# A minibinder against the Nlp regulator, edit by edit

The surface that this binder covered was built mostly from helices and the loops beside them. It offered a nonpolar patch of alanine, isoleucine and leucine, along with positively charged arginine and lysine side chains. It belonged to the putative transcriptional regulator Nlp from Gammaproteobacteria.

The target sequence was: MADLDWHNAKIIAELRMKAQKSLRQLSEENELSPNTLAQALQRPYPKAERIIAAAIGVSPQTIWPSRYNTDGSTSRRKGKRSIAKSNPDYIAIEYKGGKK

The starting minibinder, 94 residues long, was: QRRRDERELRRILDKAEDYVELFENSDDPDDAYWLIMDRILDDAIEYAEEIARRMRRRGERGPEEAMEAFLERAWDRAQRQVKRALRRRRARRQ

Predicted starting complex, target first:
């Protein structure tokens, strides 16, 4: 059965419970603007997803299974949202098809 | 107990209008939205942790599921309420 993405409330709660941080605080700790990580709640954003998931202590695929292929590469659809960043992690993981 | 949780959720959501007033001078609606949601969710998470602590003391199963259900309700209602309140505020300014 396909796993469901975590509800946004669960993501925020887990960050508070596991890391004692808000998304704004975590953004600032990573030298990002305060609302940058919150964008991952609205659309695919692999860098922000990695930062959030690491702070919680799980993989990004655990939080957003719909956004990743089974090999861990991202599953992105072009068109509705432009790519806001480069994908350096795909180079390290041997790209297979999570990126269009 | 569910009646108590709903009363607390309503109390938390009643503060949404206060938080909107607190941040009404922000011209960036995304910044205002997240500042307000942070405050509401802080309160909701605090109460959700109390739900879980109470259930664990009583040996009840599913404290994490109960917290999650409460927080999902809080998020969904807060999001709608805050977005609506911010839209009303912007309309009055124009």
């Amino acid at each position: 059965m396909a796993d469901l993405d975590w509800h946004n409330a669960k993501i925020i709660a887990e960050l508070r419970m596991k890391a004692q941080k808000s998304l704004r605080q975590l953004s600032e700790e990573n030298e990002l603007s305060p609302n940058t990580l919150a964008q991952a709640l609205q659309r695919p954003y692999p860098k922000a997803e990695r930062i959030i998931a690491a702070a919680i202590g799980v993989s990004p695929q655990t939080i957003w299974p719909s956004r990743y292929n089974t090999d861990g590469s991202t599953s992105r659809r072009k068109g509705k949202r432009s790519i806001a960043k480069s994908n350096p992690d795909y180079i390290a993981i041997e790209y297979k098809g999570g990126k269009k | 107990q569910r009646r108590r949780d709903e009363r607390e959720l309503r109390r938390i959501l009643d503060k949404a209008e206060d938080y909107v007033e607190l941040f009404e001078n922000s011209d960036d609606p995304d910044d205002a939205y997240w500042l307000i949601m942070d405050r509401i969710l802080d309160d909701a998470i605090e109460y959700a942790e109390e739900i879980a602590r109470r259930m664990r003391r009583r040996g009840e199963r599913g404290p994490e599921e109960a917290m999650e259900a409460f927080l999902e309700r809080a998020w969904d209602r807060a999001q709608r309420q805050v977005k609506r309140a911010l839209r009303r505020r912007r309309a009055r300014r124009q």

All structures and outcomes here were computed predictions, not laboratory measurements.

The binder met the target with its second and third helices. On helix 2, Trp34, Leu41 and Ile45 supplied packing, while Asp31 and Asp42 paired with target Arg24 and Arg16. On helix 3, Trp75 lay across a stretch near the target's N terminus. Each variant was made from the best design so far, the parent, and compared with it.

## p.Asp38Tyr

Binder Asp38, on helix 2, only grazed target Arg16, Ser22 and Arg24, and this edit turned it into tyrosine. The variant was far less likely to bind, by the model. No reliable arrangement of the complex emerged. A small acid near arginines may have been useful even without close contact, or the ring may have been too bulky.

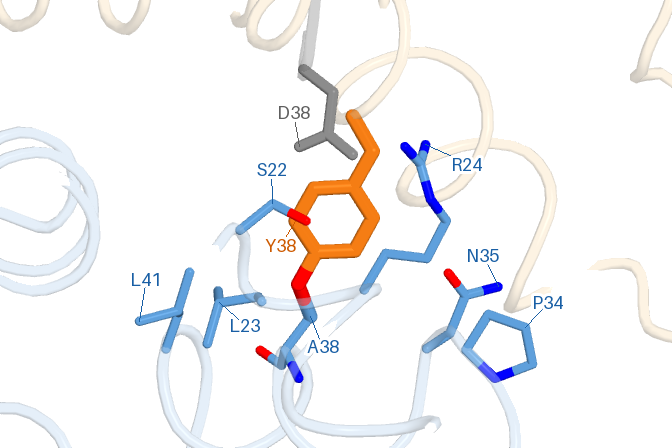
The p.Asp38Tyr edit is shown with the old side chain in gray, the new one in orange, and target residues including Ser22, Arg24 and Asn35 in blue. In every panel, a dashed line is a polar contact in that particular model; a bond that most other predictions lack is treated as absent in the text.

## p.Asp38Gln + p.Asp42Asn

Here neutral amides replaced both the loosely engaged binder Asp38 and Asp42, which formed a salt bridge with target Arg16. The pair was predicted to impair binding severely, and the binder could not be placed with confidence. Amides can hydrogen-bond but carry no charge, so the likely loss was attraction to the target's arginines, though neither edit's share could be separated.

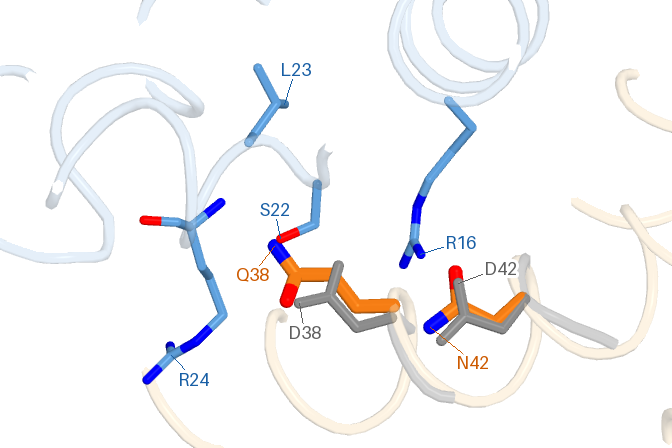
The p.Asp38Gln + p.Asp42Asn variant is laid onto the parent's pose, beside target Arg16, Ser22 and Arg24.

## p.Asp30His + p.Glu72Leu

Binder Asp30, which brushed target Asn35 from helix 2, became histidine. Glu72, which rested against target His7 from helix 3, became leucine. By the model, this variant was less likely to bind. Its position on the target was uncertain, so no new contacts could explain the result.

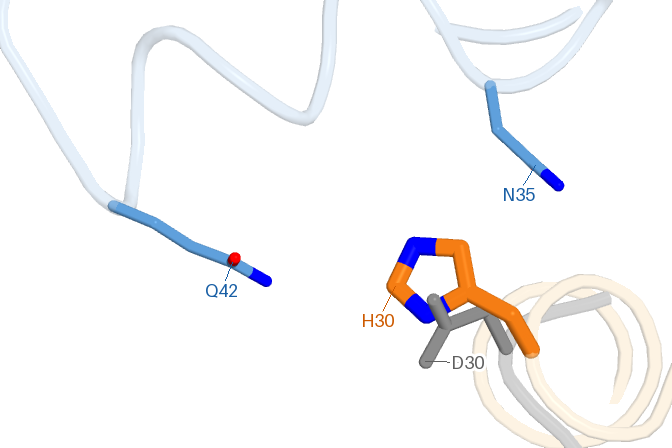
The p.Asp30His edit is overlaid on the parent's pose, near target Asn35 and Gln42.

## p.Glu49Phe + p.Asp76Ala

On helix 2, binder Glu49 lay against target Met17, and on helix 3, Asp76 hydrogen-bonded to target His7. Changing them to phenylalanine and alanine made predicted binding much less likely, with no dependable complex. Alanine could not make that side-chain hydrogen bond, which was one plausible cost, but the new ring might also have fitted poorly.

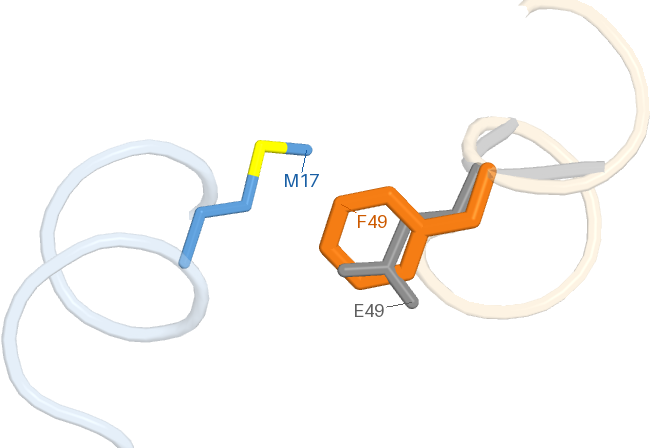
The p.Glu49Phe edit is overlaid on the parent's pose, beside target Met17.

## p.Asp42Ile + p.Glu68Ser

Isoleucine replaced binder Asp42, the partner of target Arg16. Serine replaced Glu68 on helix 3, which both leaned on target Lys10 and formed a salt bridge with it. The edits were predicted to impair binding. The binder shifted, Ile42 lay against the arginine, and Ser68 made no lasting contact. Nonpolar packing apparently did not make up for the lost charge pairs.

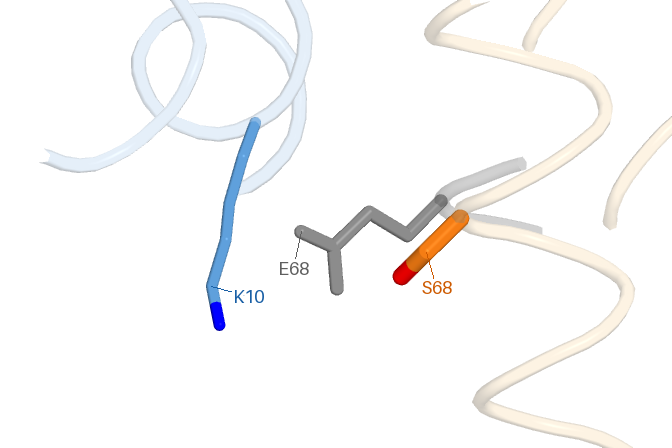
The p.Glu68Ser edit is shown with target Lys10.

## p.Asp31Gln

Binder Asp31, on helix 2, made a salt bridge to target Arg24 and a hydrogen bond to target Asn35. With glutamine there, the design was less likely to bind, by the model. Gln31 gave up both interactions and settled against target Pro34. Binder Asp38 picked up a salt bridge to the arginine, but that seemed too little to compensate.

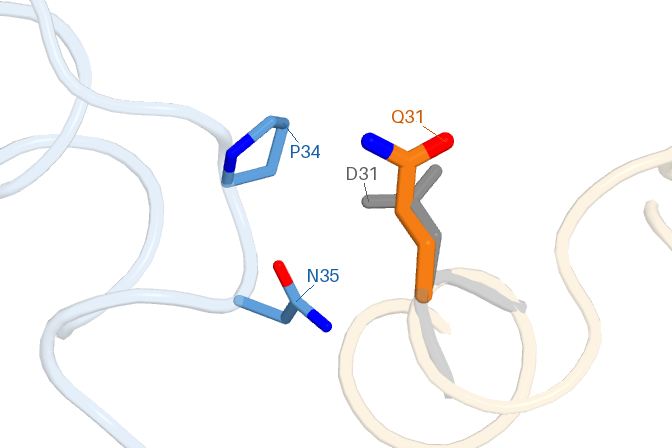
The p.Asp31Gln edit is shown near target Pro34 and Asn35, with the parent laid onto the new pose.

## p.Leu71Val + p.Glu72Thr

On helix 3, binder Leu71 just reached target Ala9 and Ala13, while Glu72 sat against target His7. Putting valine and threonine in their places was predicted to impair binding, and left no trustworthy pose to inspect. Both new side chains were shorter and branched near the backbone, which could have cost reach or helix stability.

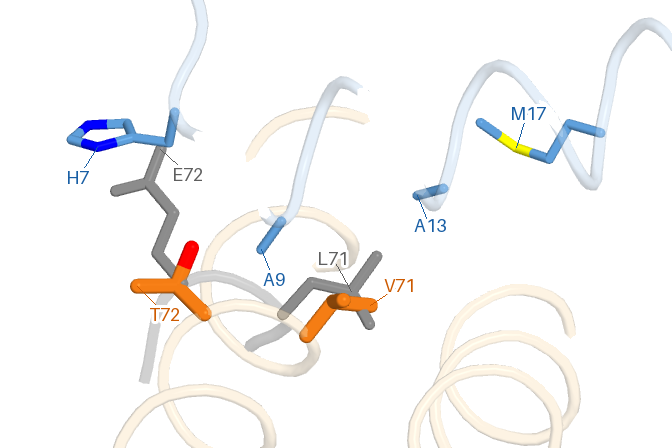
The p.Leu71Val + p.Glu72Thr edits are shown with target His7, Ala9, Ala13 and Met17.

## p.Arg90Ala

Binder Arg90, near the end of helix 3, had no persistent contact with the target and was trimmed to alanine. The variant was about as likely to bind as the parent, by the model. Alanine made no lasting contact either, as suited a position outside the interface. The edit was not kept, and the starting design remained the parent.

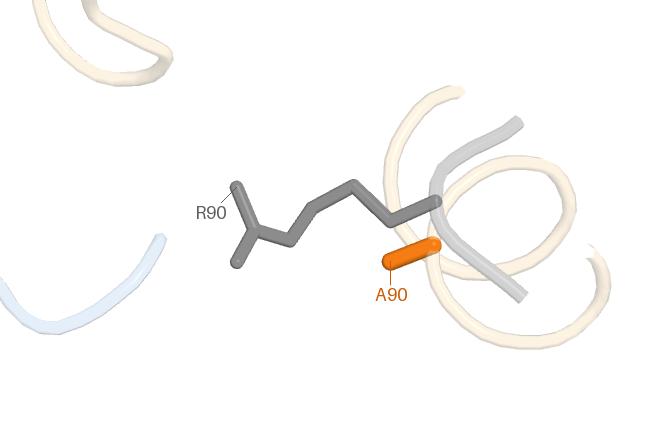
The p.Arg90Ala edit is shown with the parent laid onto the new pose and no target residue close enough to draw.

## p.Asp31Tyr

This edit put tyrosine in place of binder Asp31, the acid that engaged target Arg24 and Asn35. It was predicted to impair binding. The binder moved, and the ring lay against target Asn35 with no salt bridge. As with glutamine, packing seemed a poor exchange for the aspartate's polar interactions.

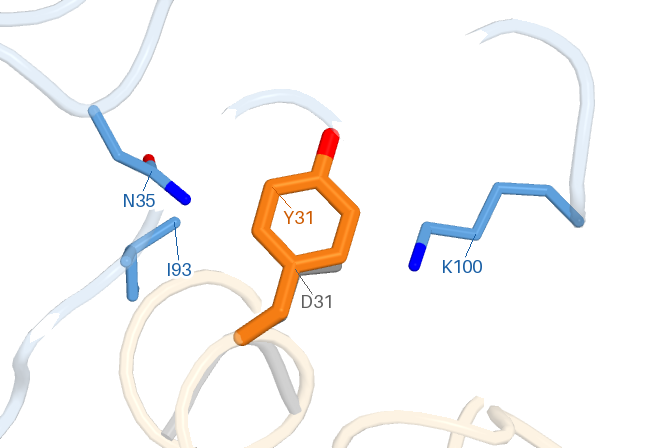
The p.Asp31Tyr edit is shown near target Asn35, Ile93 and Lys100, with the parent laid onto the new pose.

## p.Glu49Ile + p.Glu68Lys

Binder Glu49, against target Met17, became isoleucine, and Glu68, paired with target Lys10, became lysine. The model found this variant less likely to bind and could not settle on a complex. Setting lysine opposite lysine probably turned attraction into repulsion, although the isoleucine may have contributed too.

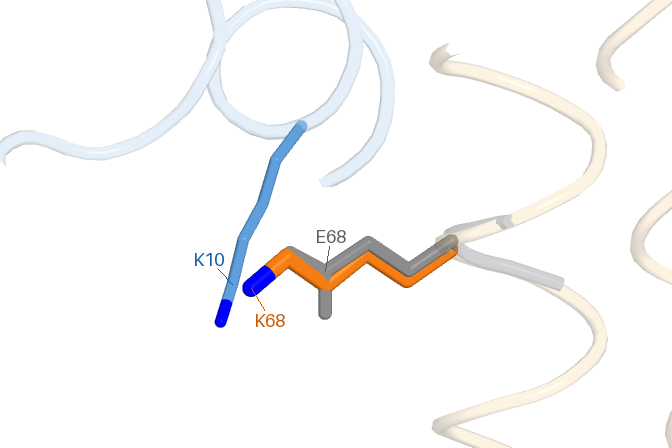
The p.Glu68Lys edit is overlaid on the parent's pose, beside target Lys10.

## p.Trp75Tyr

Binder Trp75, on helix 3, covered target His7, Asn8, Ala9 and Ile12. Exchanging it for tyrosine was predicted to improve binding. Tyr75 covered the same residues and added a hydrogen bond to target Asn8. The smaller ring apparently gave enough packing, while its hydroxyl may have suited the polar edge of the patch. This variant became the parent.

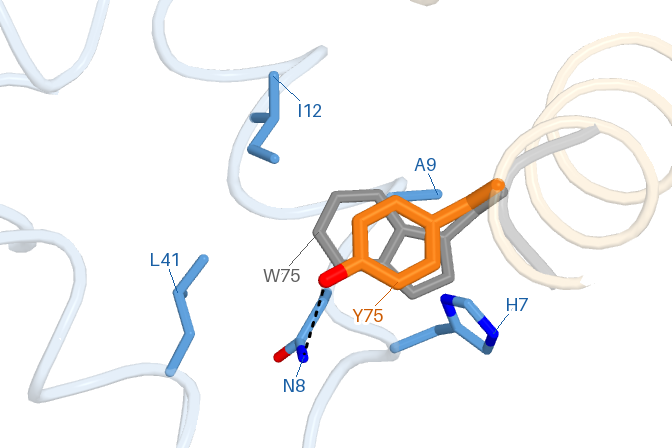
The p.Trp75Tyr edit is shown near target His7, Asn8, Ala9 and Ile12, with the earlier binder laid onto the new pose.

## p.Glu72Gly + p.Lys83Glu

Glycine replaced binder Glu72, which rested on target His7, and glutamate replaced Lys83, which lay further along helix 3 without a regular target partner. Binding became less likely, by the model. The binder shifted, Gly72 only skimmed target Ala9, and Glu83 remained unengaged. Glycine may have both removed packing and loosened the helix, but an effect of the charge reversal could not be excluded.

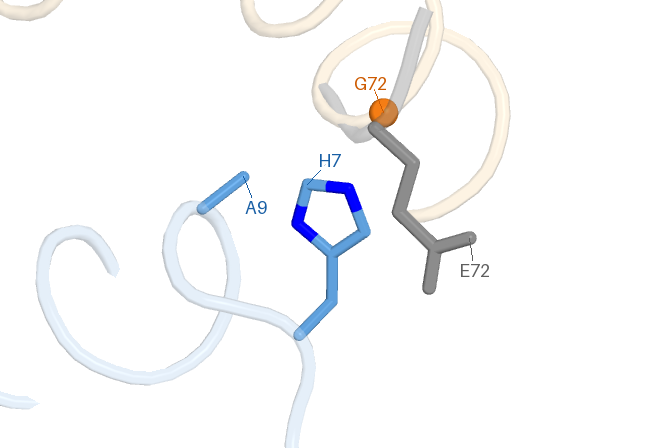
The p.Glu72Gly edit is shown with target His7 and Ala9.

## p.Leu41Met + p.Glu49Gln

On helix 2, binder Leu41 pressed against target Ile12, while Glu49 in this parent scarcely reached target Met17. They became methionine and glutamine, and together the edits were predicted to improve binding. Met41 contacted target Ala9 as well as Ile12, and Gln49 settled onto target Met17. Flexible methionine may have filled the nonpolar patch better, and a neutral amide may have sat more easily beside the target's methionine. Neither was tested alone, and both were carried forward with Tyr75.

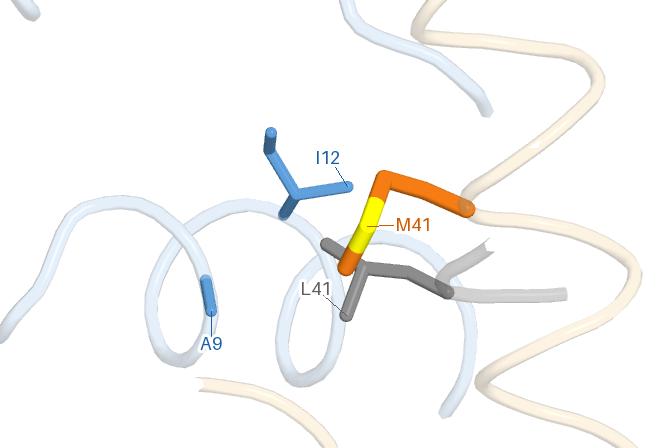
The binder's p.Leu41Met edit is shown with target Ala9 and Ile12.

## p.Leu35Val + p.Tyr75Glu

Binder Leu35, which lay along target Arg24 from helix 2, became valine. Tyr75, with its packing from target His7 to Ala9 and on Ile12, and its hydrogen bond to Asn8, became glutamate. The variant was far less likely to bind, by the model. In a shifted pose Val35 still met the arginine, but Glu75 retained only target His7 and Ala9. Replacing a ring with a charge on a partly nonpolar patch was the likelier cause, though the pair did not isolate it.

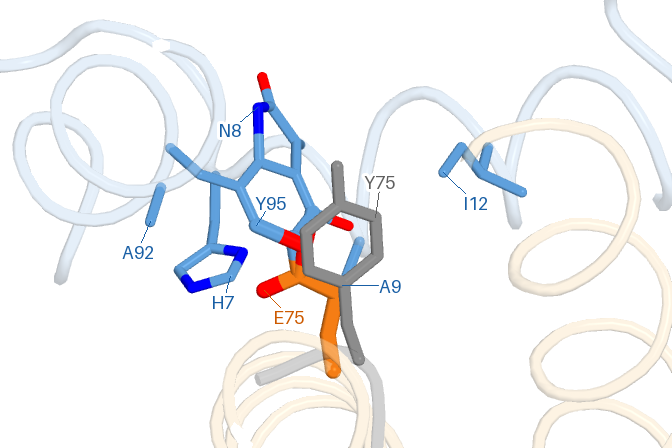
The p.Tyr75Glu edit is shown with target residues including His7, Asn8, Ala9 and Ile12.

## p.Asp31Glu + p.Leu86Gly

Binder Asp31, salt-bridged to target Arg24, was lengthened to glutamate. Leu86, on helix 3 with no stable target contact, became glycine. The combination was predicted to impair binding. Glu31 nevertheless kept the salt bridge and also packed against the arginine, while Gly86 stayed unengaged, so the contacts did not explain the loss. Glycine might have weakened the helix, or the longer acid might have fitted less well.

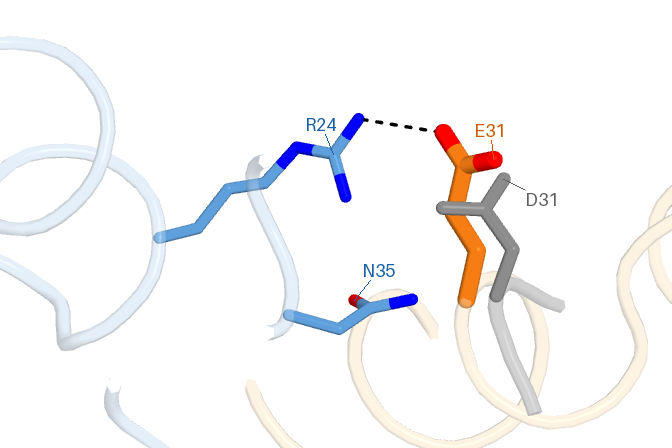
The p.Asp31Glu edit is shown with target Arg24 and Asn35.

## p.Asp42Trp + p.Leu86Val

Tryptophan took the place of binder Asp42, the charge partner of target Arg16, and valine replaced the unengaged Leu86. By the model, the result was less likely to bind. The binder moved, with Trp42 lying against the arginine and Val86 finding no partner. As with isoleucine at position 42, packing probably failed to replace the salt bridge, though again a second edit was present.

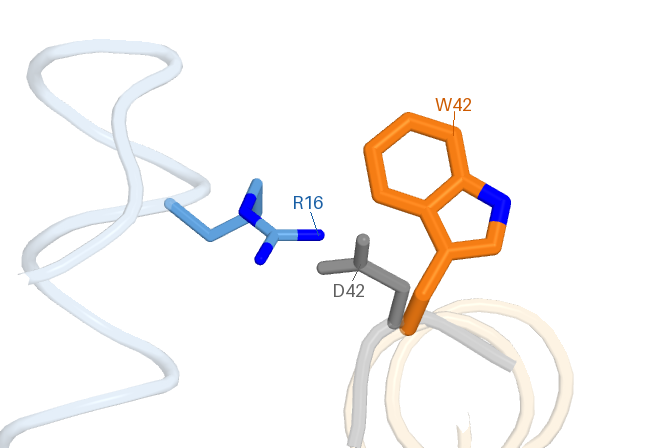
The p.Asp42Trp edit is shown with target Arg16.

## p.Asp30Val + p.Tyr33Phe

On helix 2, binder Asp30 lightly touched target Asn35, and Tyr33 had no consistent contact. Changing them to valine and phenylalanine was predicted to improve binding. Val30 still only brushed the asparagine, but the pose shifted, Phe33 met target Ile91, and binder Asp38 gained a salt bridge to target Arg24. A ring without a hydroxyl may have suited the nonpolar isoleucine, although the gain could not be assigned to either edit alone. Both were kept.

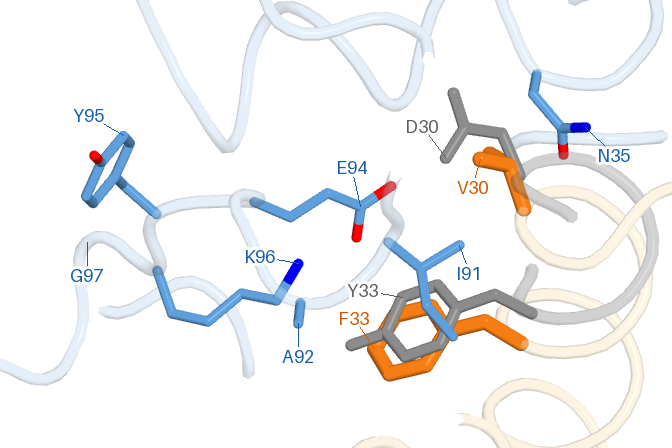
The p.Asp30Val + p.Tyr33Phe edits are shown with target residues including Asn35, Ile91 and Tyr95.

## The final design: p.Asp30Val + p.Tyr33Phe + p.Leu41Met + p.Glu49Gln + p.Trp75Tyr

That variant was the best overall. By the model, it was far more likely to bind than the starting design, and its interface was predicted with confidence.

Its sequence was: QRRRDERELRRILDKAEDYVELFENSDDPVDAFWLIMDRIMDDAIEYAQEIARRMRRRGERGPEEAMEAFLERAYDRAQRQVKRALRRRRARRQ

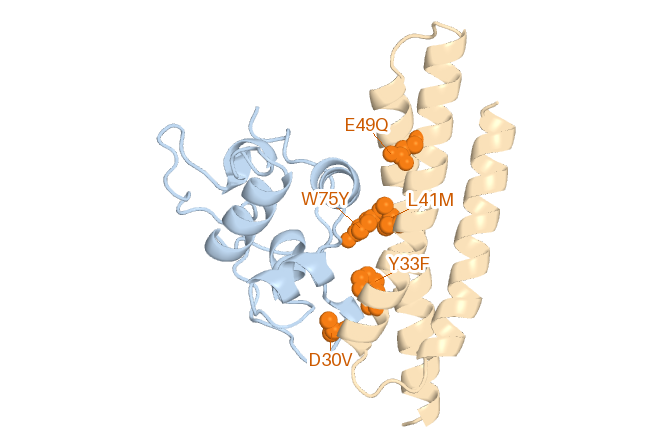
The whole final complex is shown with the target in pale blue, the binder in pale orange, and the side chains that differ from the start as orange spheres.

## What this target wanted from a binder

The predictions favored acids opposite the target's positive charges: binder Asp31 and Asp38 at target Arg24, binder Asp42 at target Arg16, and binder Glu68 at target Lys10. They also favored keeping binder Glu72 and Asp76 beside target His7. Every variant that altered one of these acids fared worse, although only positions 31 and 38 were tested alone.

For packing, the clearest preference was tyrosine at binder position 75, a ring that could also hydrogen-bond to target Asn8. Binder Met41 with Gln49, and Val30 with Phe33, were favored as pairs, and in the final complex the methionine lay on target Ala9 and the phenylalanine on target Ile91. Binder Trp34, Leu35, Ile45 and Met67 supplied further nonpolar contact, though none was tested individually.

The predictions argued against trading salt bridges for neutral or bulky side chains, facing target Lys10 with another lysine, and replacing the ring at binder position 75 with an acid. More tentatively, they disfavored glycine in helix 3. They also advised caution with residues that looked idle, since binder Asp38 hardly touched the target at the start, yet turning it into tyrosine greatly impaired predicted binding.